Student: The site centers on a phenylalanine in one of the target's strands. What protein is this, and what do we have to bind it?

Tutor: It is mannose-1-phosphate guanylyltransferase from Halobacteria, possibly just one domain, and we have a helical minibinder of 68 residues. Every structure here, and every rise, fall or tie in binding, is calculated rather than measured.

Student: The target reads: MTHISTADLVDQLEQGTTNYLEVLSKDALSVELARYPNPEAKTAHKTDELYFIISGSGMVHVEDERYAVDEGDVIYVEQGSEHEFFDIEDKITALVVFASAEDTVLGHGL

The binder starts as: MSIREQIRELERRREQLRRLFYYYIDMFLQNLGDEDLAFRYMQAVIETSEQMAEVRREIRRLERELAQ

A model of the two together, with the target as the first chain:
Amino acid sequence: MTHISTADLVDQLEQGTTNYLEVLSKDALSVELARYPNPEAKTAHKTDELYFIISGSGMVHVEDERYAVDEGDVIYVEQGSEHEFFDIEDKITALVVFASAEDTVLGHGL
Amino acid sequence: MSIREQIRELERRREQLRRLFYYYIDMFLQNLGDEDLAFRYMQAVIETSEQMAEVRREIRRLERELAQ
Repeated sequence: MTHISTADLVDQLEQGTTNYLEVLSKDALSVELARYPNPEAKTAHKTDELYFIISGSGMVHVEDERYAVDEGDVIYVEQGSEHEFFDIEDKITALVVFASAEDTVLGHGL
Repeated sequence: MSIREQIRELERRREQLRRLFYYYIDMFLQNLGDEDLAFRYMQAVIETSEQMAEVRREIRRLERELAQ
């Protein structure tokens, strides 16, 4: 069993100089903790993504739709969808799960 | 209970929900090898997220009432 503490990882991200930490990487998915704005962030990925908003606030667009972003939100982005955080109040920290739509560990229908 | 007291109580609940949000995320990530268990923890994350949103909306509503 792998021990994971989101609170500890947030502290590591805050103390470091990068805008993301790799948390977990397996065959079917990977997990990172990221902060935004992030010039390295891609606006579209080949996998489904789940964003767990750890802290911060702002806006996100997913294709042509815009949504408010607050701490505690869970945001699902389908593979290939263009998305970007904007109007960020200081920073947004999110835990991001990248998953294949075909080979989902989350196949029980999120 | 006064509006200010209601807001303070909701702020305490928000903090409790924030801790649960972290906990359920951690449990989800630690149990990815057990599909049924991972699914149940993800459901808990989503339910906690919905409760956090409700508390946030209520605090904003009460703050608007206080400003009137």

How do they meet?

Tutor: The binder's first helix lays Phe21, Ile25 and Phe28 against that phenylalanine, target Phe52, and its second helix adds Met42. Polar contacts lie on either side, at the target's N-terminal stretch and its acidic Asp70, Glu71 and Asp73.

Student: What happens with binder Arg18 to Gln, Asp26 to Glu and Leu29 to Phe?

Tutor: Computed binding goes down sharply, and the mutant cannot be placed reliably. Originally Arg18 forms a salt bridge with target Glu71, Asp26 hydrogen-bonds to target Thr6, and Leu29 nestles among target Ile4, Val31 and Leu95. Any of the mutations could be responsible.

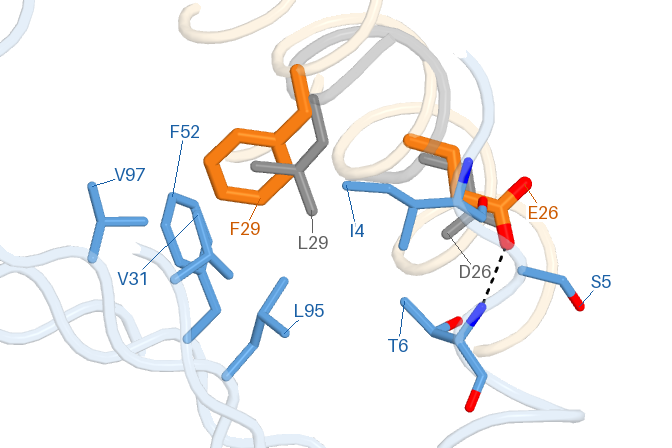
Leu29 to Phe and Asp26 to Glu near target Ile4, Thr6 and Leu95, with old side chains gray, new ones orange and target residues blue. Dashes in these pictures mark polar contacts in a single prediction; the discussion ignores those that don't recur across predictions.

Student: And Leu29 to Phe alone?

Tutor: It too underperforms badly in silico, with no dependable docking. This mutation suffices for a large loss, perhaps because a rigid ring fits poorly in the leucine's hydrophobic niche.

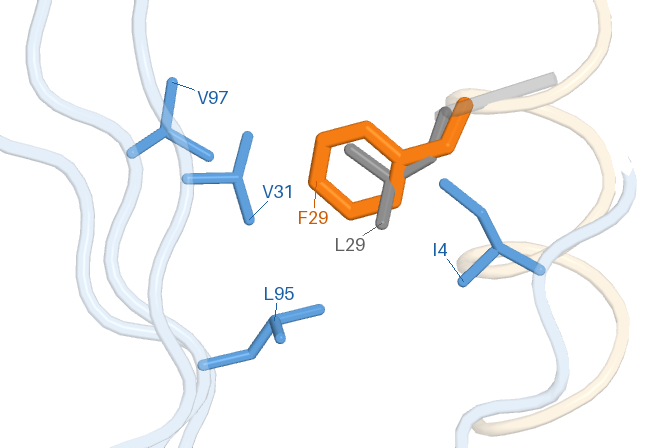
Leu29 to Phe beside target Ile4, Val31, Leu95 and Val97.

Student: What about Met42 to Thr, in the second helix?

Tutor: That is expected to enhance affinity. Methionine rests against target Leu50, Phe52 and Leu110, whereas the shorter threonine only grazes Leu50, so the contacts do not explain the gain. This becomes the working design.

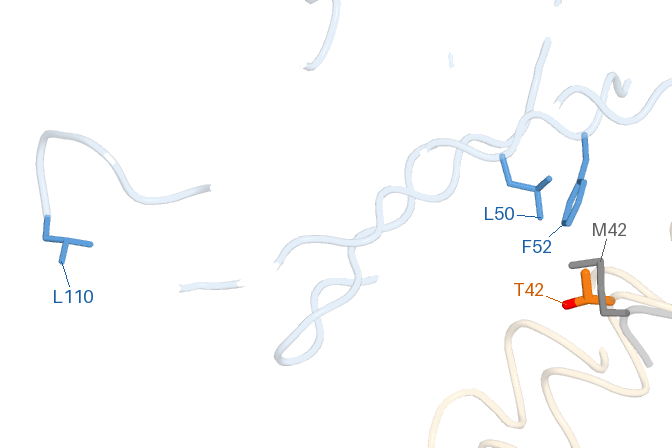
Met42 to Thr with target Leu50, Phe52 and Leu110.

Student: How about Ile25 to Val, Gln30 to Asn and Arg56 to Lys on top of that?

Tutor: Computed binding goes up, and all three join the working design. Val25 still meets target Phe52, Asn30 keeps the hydrogen bond to target Ile4's backbone, and Lys56 preserves the salt bridges to target Asp70 and Asp73. Binder Tyr22 and Leu32 gain contact with target Glu71 and Val31 respectively, while binder Arg60 loses its bridge to Asp70. No single mutation can take the credit.

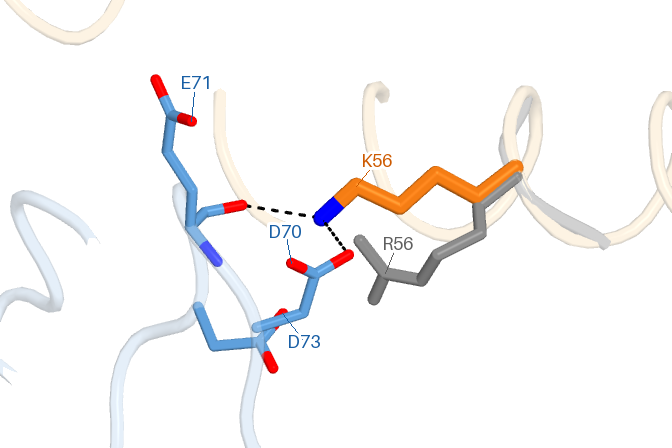
Arg56 to Lys near target Asp70, Glu71 and Asp73, with the old binder superimposed on the new pose.

Student: Suppose we return Val25 to Ile?

Tutor: Computed binding holds about level, so valine stays. Both β-branched side chains reach target Phe52, which suggests the previous gain owes little to this position alone.

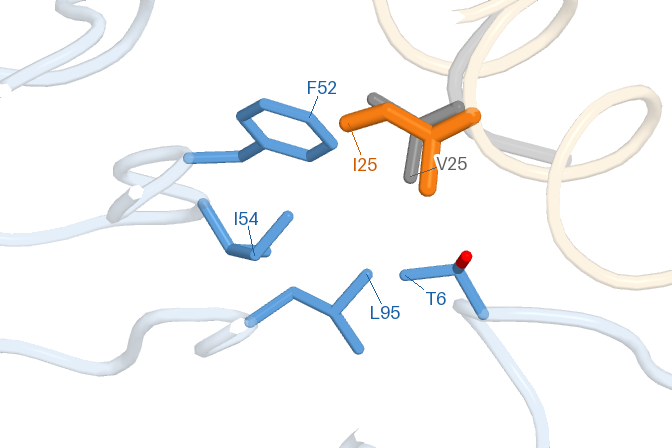
Val25 to Ile among target Thr6, Phe52, Ile54 and Leu95.

Student: What does Asn30 to Trp do?

Tutor: Affinity is expected to stay much the same. Tryptophan leans on target His3 instead of Ile4, but the hydrogen bond to Ile4's backbone survives. This spot seems to have room for very different sizes. We keep asparagine.

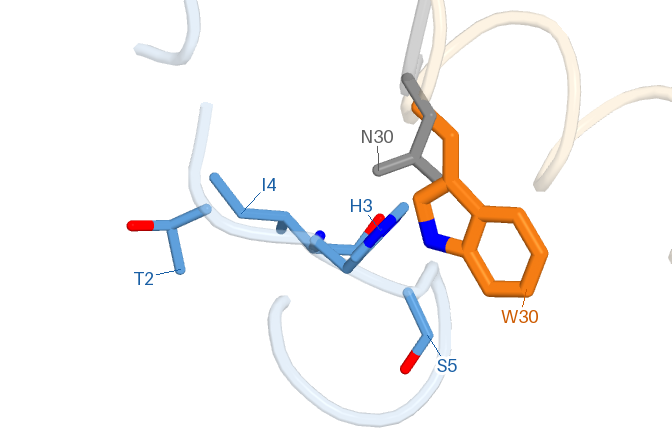
Asn30 to Trp alongside target Thr2, His3, Ile4 and Ser5.

Student: And Gln6 to Arg, Asn30 to Glu and Thr42 to Met together?

Tutor: The mutant ties in silico and is not adopted. Binder position 6 makes no lasting contact either way. Glu30 loses the hydrogen bond to target Ile4, while Met42 settles against target Leu50 and Leu106. Gains and losses may cancel, but threonine's advantage need not hold in every setting.

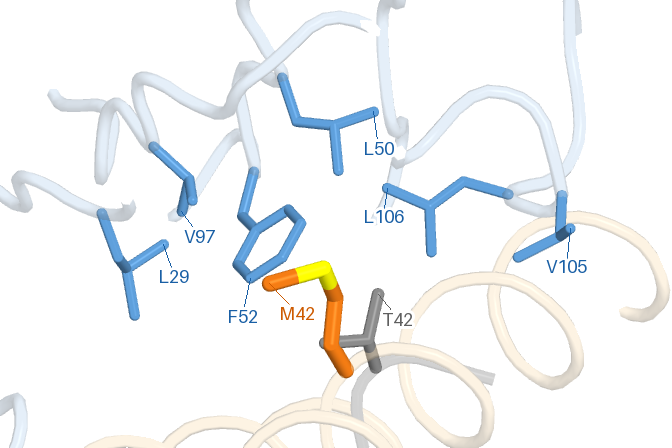
Thr42 to Met with target Leu50, Phe52, Val105 and Leu106.

Student: How do Arg14 to His, Phe39 to Tyr and Lys56 to Asn fare?

Tutor: They are expected to reduce affinity. Arg14 pairs with target Asp70, and Lys56 with both Asp70 and Asp73, but neither replacement holds on to the target. Tyr39 stays by target Val105 and Gly107, trading Leu106 for Thr104. Losing positive charge opposite an acidic patch is a plausible cause, though tyrosine may contribute.

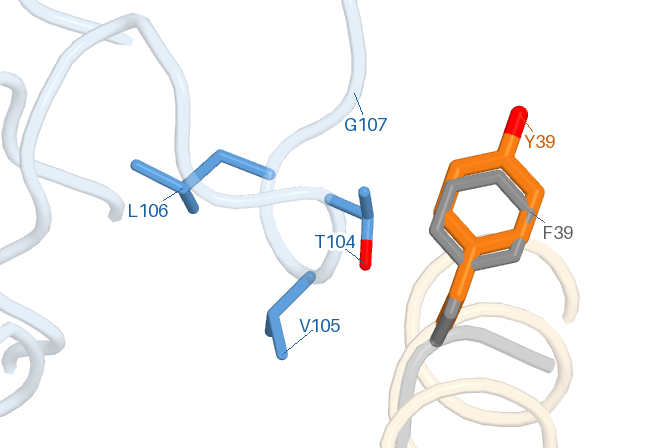
Phe39 to Tyr against target Thr104, Val105, Leu106 and Gly107.

Student: What of Leu29 to Gln, Leu32 to Lys and Thr42 to Ala?

Tutor: Computed binding goes down steeply, leaving the binder's placement uncertain. In the working design, Leu29 touches target Ile4 and Leu95, and Leu32, in the loop after the first helix, covers target Leu24 and Val31. Polar groups probably suit those greasy surfaces poorly, although the alanine's share cannot be separated out.

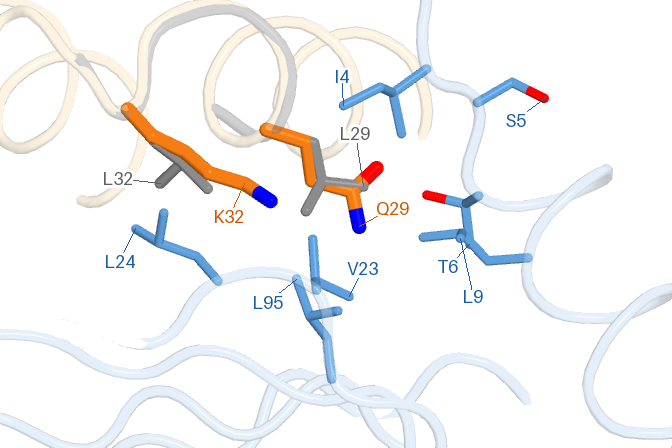
Leu29 to Gln and Leu32 to Lys near target Ile4, Leu24 and Leu95, with the mutant superimposed on the earlier pose.

Student: Take Phe21 to His, Phe28 to Ile and Glu35 to Asp. What is the result?

Tutor: A large reduction in affinity is expected, and no trustworthy complex emerges. Both binder phenylalanines press on target Phe52, with Phe28 also reaching target Leu95 and Val97. A more polar ring and a smaller side chain likely weaken that cluster. Aspartate, meanwhile, keeps the negative charge that Glu35 holds near target Asp103.

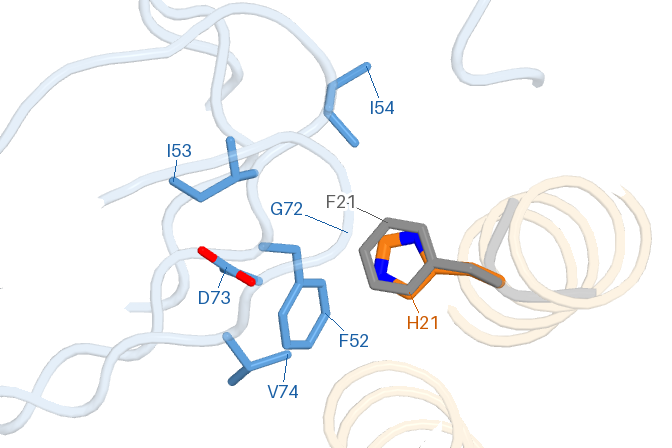
Phe21 to His near target Phe52, Gly72 and Val74, with the mutant overlaid on the earlier pose.

Student: And Val25 to Pro, Glu35 to Asn and Ile46 to Tyr?

Tutor: This mutant underperforms by a wide margin in silico. Asn35 removes the like-charge pairing, Tyr46 meets target Val74 more fully, and Pro25 still touches target Phe52. However, binder Phe28 loses Phe52, Leu32 loses target Val31, and Ser49 loses its hydrogen bond to Val74's backbone. Proline cannot donate a helical hydrogen bond, so it may distort the first helix, but it is not tested alone.

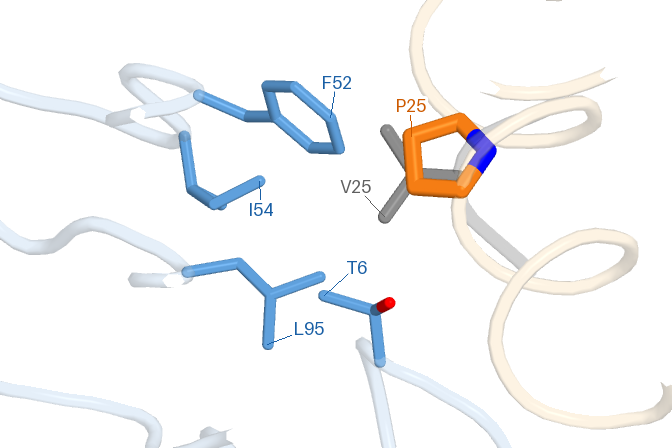
Val25 to Pro with target Thr6, Phe52, Ile54 and Leu95.

Student: Where do Val25 to Leu, Asn30 to Glu and Leu32 to Gly leave us?

Tutor: Computed binding goes far down. Leu25 retains contact with target Phe52, but binder Phe28 loses it. Glu30 gives up the bond to target Ile4, and Gly32 has no side chain to cover target Leu24 and Val31. Since Glu30 also appears in a tied mutant, the other two are likelier culprits.

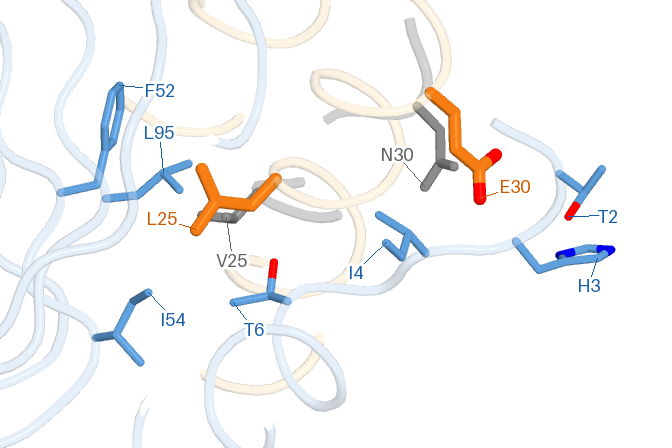
Val25 to Leu and Asn30 to Glu near target His3, Ile4 and Phe52.

Student: What about Tyr22 to Arg, Phe28 to Ala and Phe39 to Ile?

Tutor: In silico the mutant underperforms heavily, and its binding mode is unresolved. Tyr22 normally lies against target Ile54 and Glu71 and hydrogen-bonds to both, Phe28 sits by target Phe52, and Phe39 covers target Val105 through Gly107. Removing these rings presumably costs much buried surface, though we cannot rank their roles.

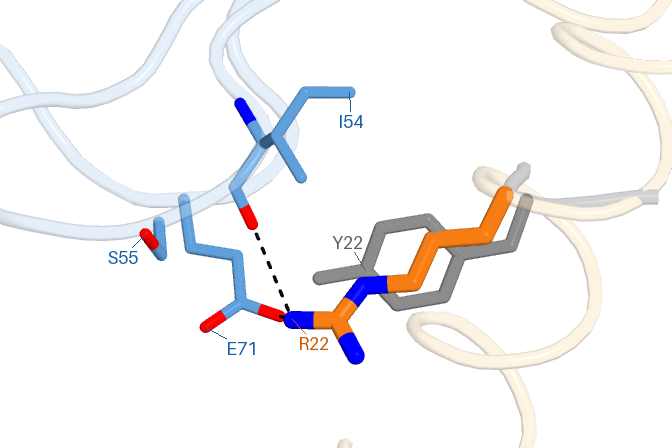
Tyr22 to Arg beside target Ile54, Ser55 and Glu71.

Student: And Arg18 to Leu?

Tutor: It outperforms the working design in silico and is carried forward. Leucine keeps contact with target Glu71 without the salt bridge, and binder Tyr22 also lets go of Glu71. The contacts offer no clear reason for the gain, but that bridge appears dispensable, perhaps because exposed ion pairs compete with water.

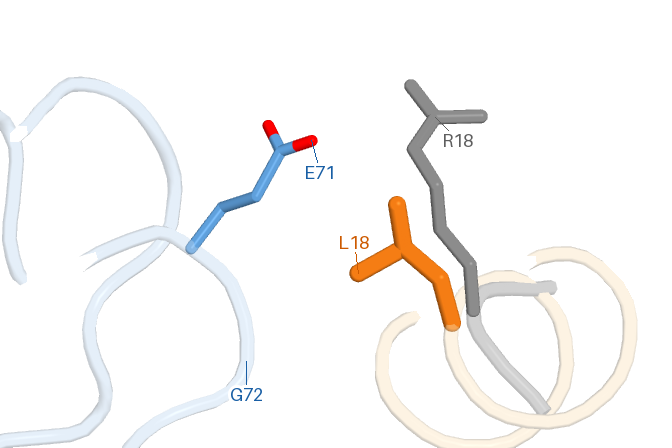
Arg18 to Leu next to target Glu71 and Gly72.

Student: How does Leu29 to Phe behave in this background?

Tutor: It is expected to reduce affinity greatly. This time a pose is available: the ring touches target Ile4 and Leu9 but leaves Leu95. Binder Phe28 loses target Val31, and binder Phe39 loses target Leu106, consistent with extra bulk shifting the interface.

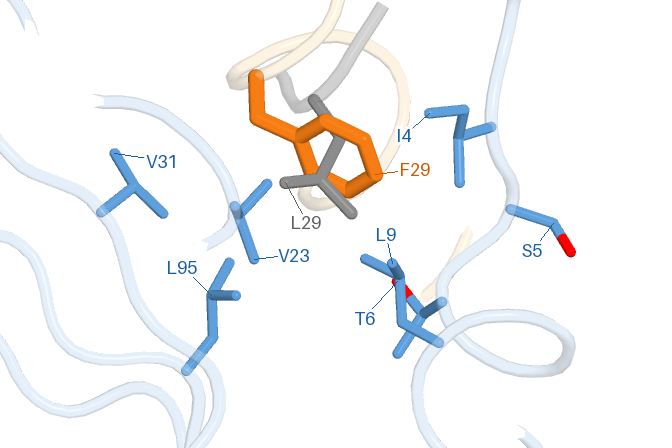
Leu29 to Phe among target Ile4, Leu9, Val31 and Leu95.

Student: What does Phe21 to Gly do?

Tutor: Computed binding goes down a long way. The ring spans target Phe52, Ile53 and Gly72, while glycine merely brushes Phe52. Binder Asp26 also loses its hydrogen bond to target Thr6's backbone, and Phe28 loses target Leu95. The ring probably anchors the helix, which flexible glycine may also loosen.

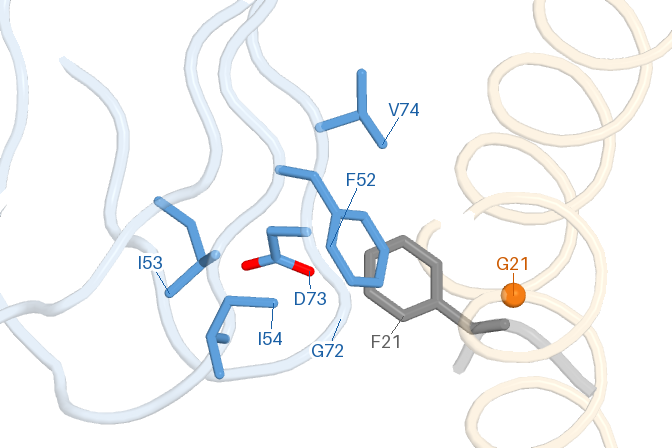
Phe21 to Gly with target Phe52, Ile53, Gly72 and Val74.

Student: Which design comes out best overall?

Tutor: The one carrying Arg18 to Leu, Ile25 to Val, Gln30 to Asn, Met42 to Thr and Arg56 to Lys. It far outperforms the start in silico, with a confidently predicted interface.

Its sequence is: MSIREQIRELERRREQLLRLFYYYVDMFLNNLGDEDLAFRYTQAVIETSEQMAEVKREIRRLERELAQ

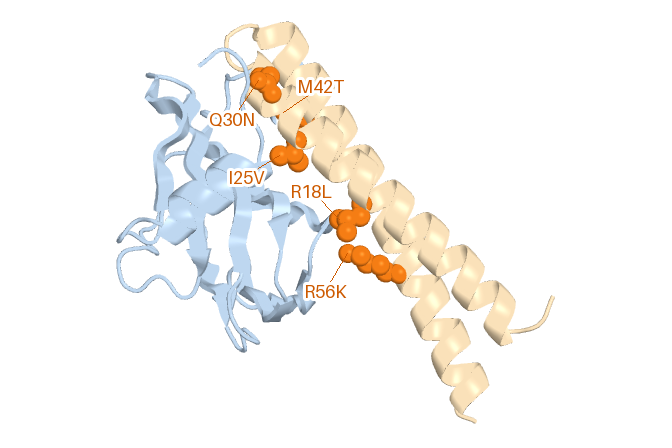
The whole final complex, with the target pale blue, the binder pale orange and side chains that differ from the start as orange spheres.

Student: So what does this target want from a binder?

Tutor: The predictions favor hydrophobic coverage around target Phe52: on the binder, Phe21, Val or Ile at 25, and Leu29. Mutants support keeping Phe28, Leu32, Tyr22 and Phe39 too, though only through combined changes.

At the edges, they favor positive charge at binder positions 14 and 56, facing the target's aspartates, and leucine over arginine at 18. Asp26 and Ser49 supply hydrogen bonds in the model, while positions 30 and 42 are more forgiving. The clearest things to avoid are phenylalanine at 29 and glycine at 21. Proline in the first helix and polar replacements for Leu29 and Leu32 also look unfavorable.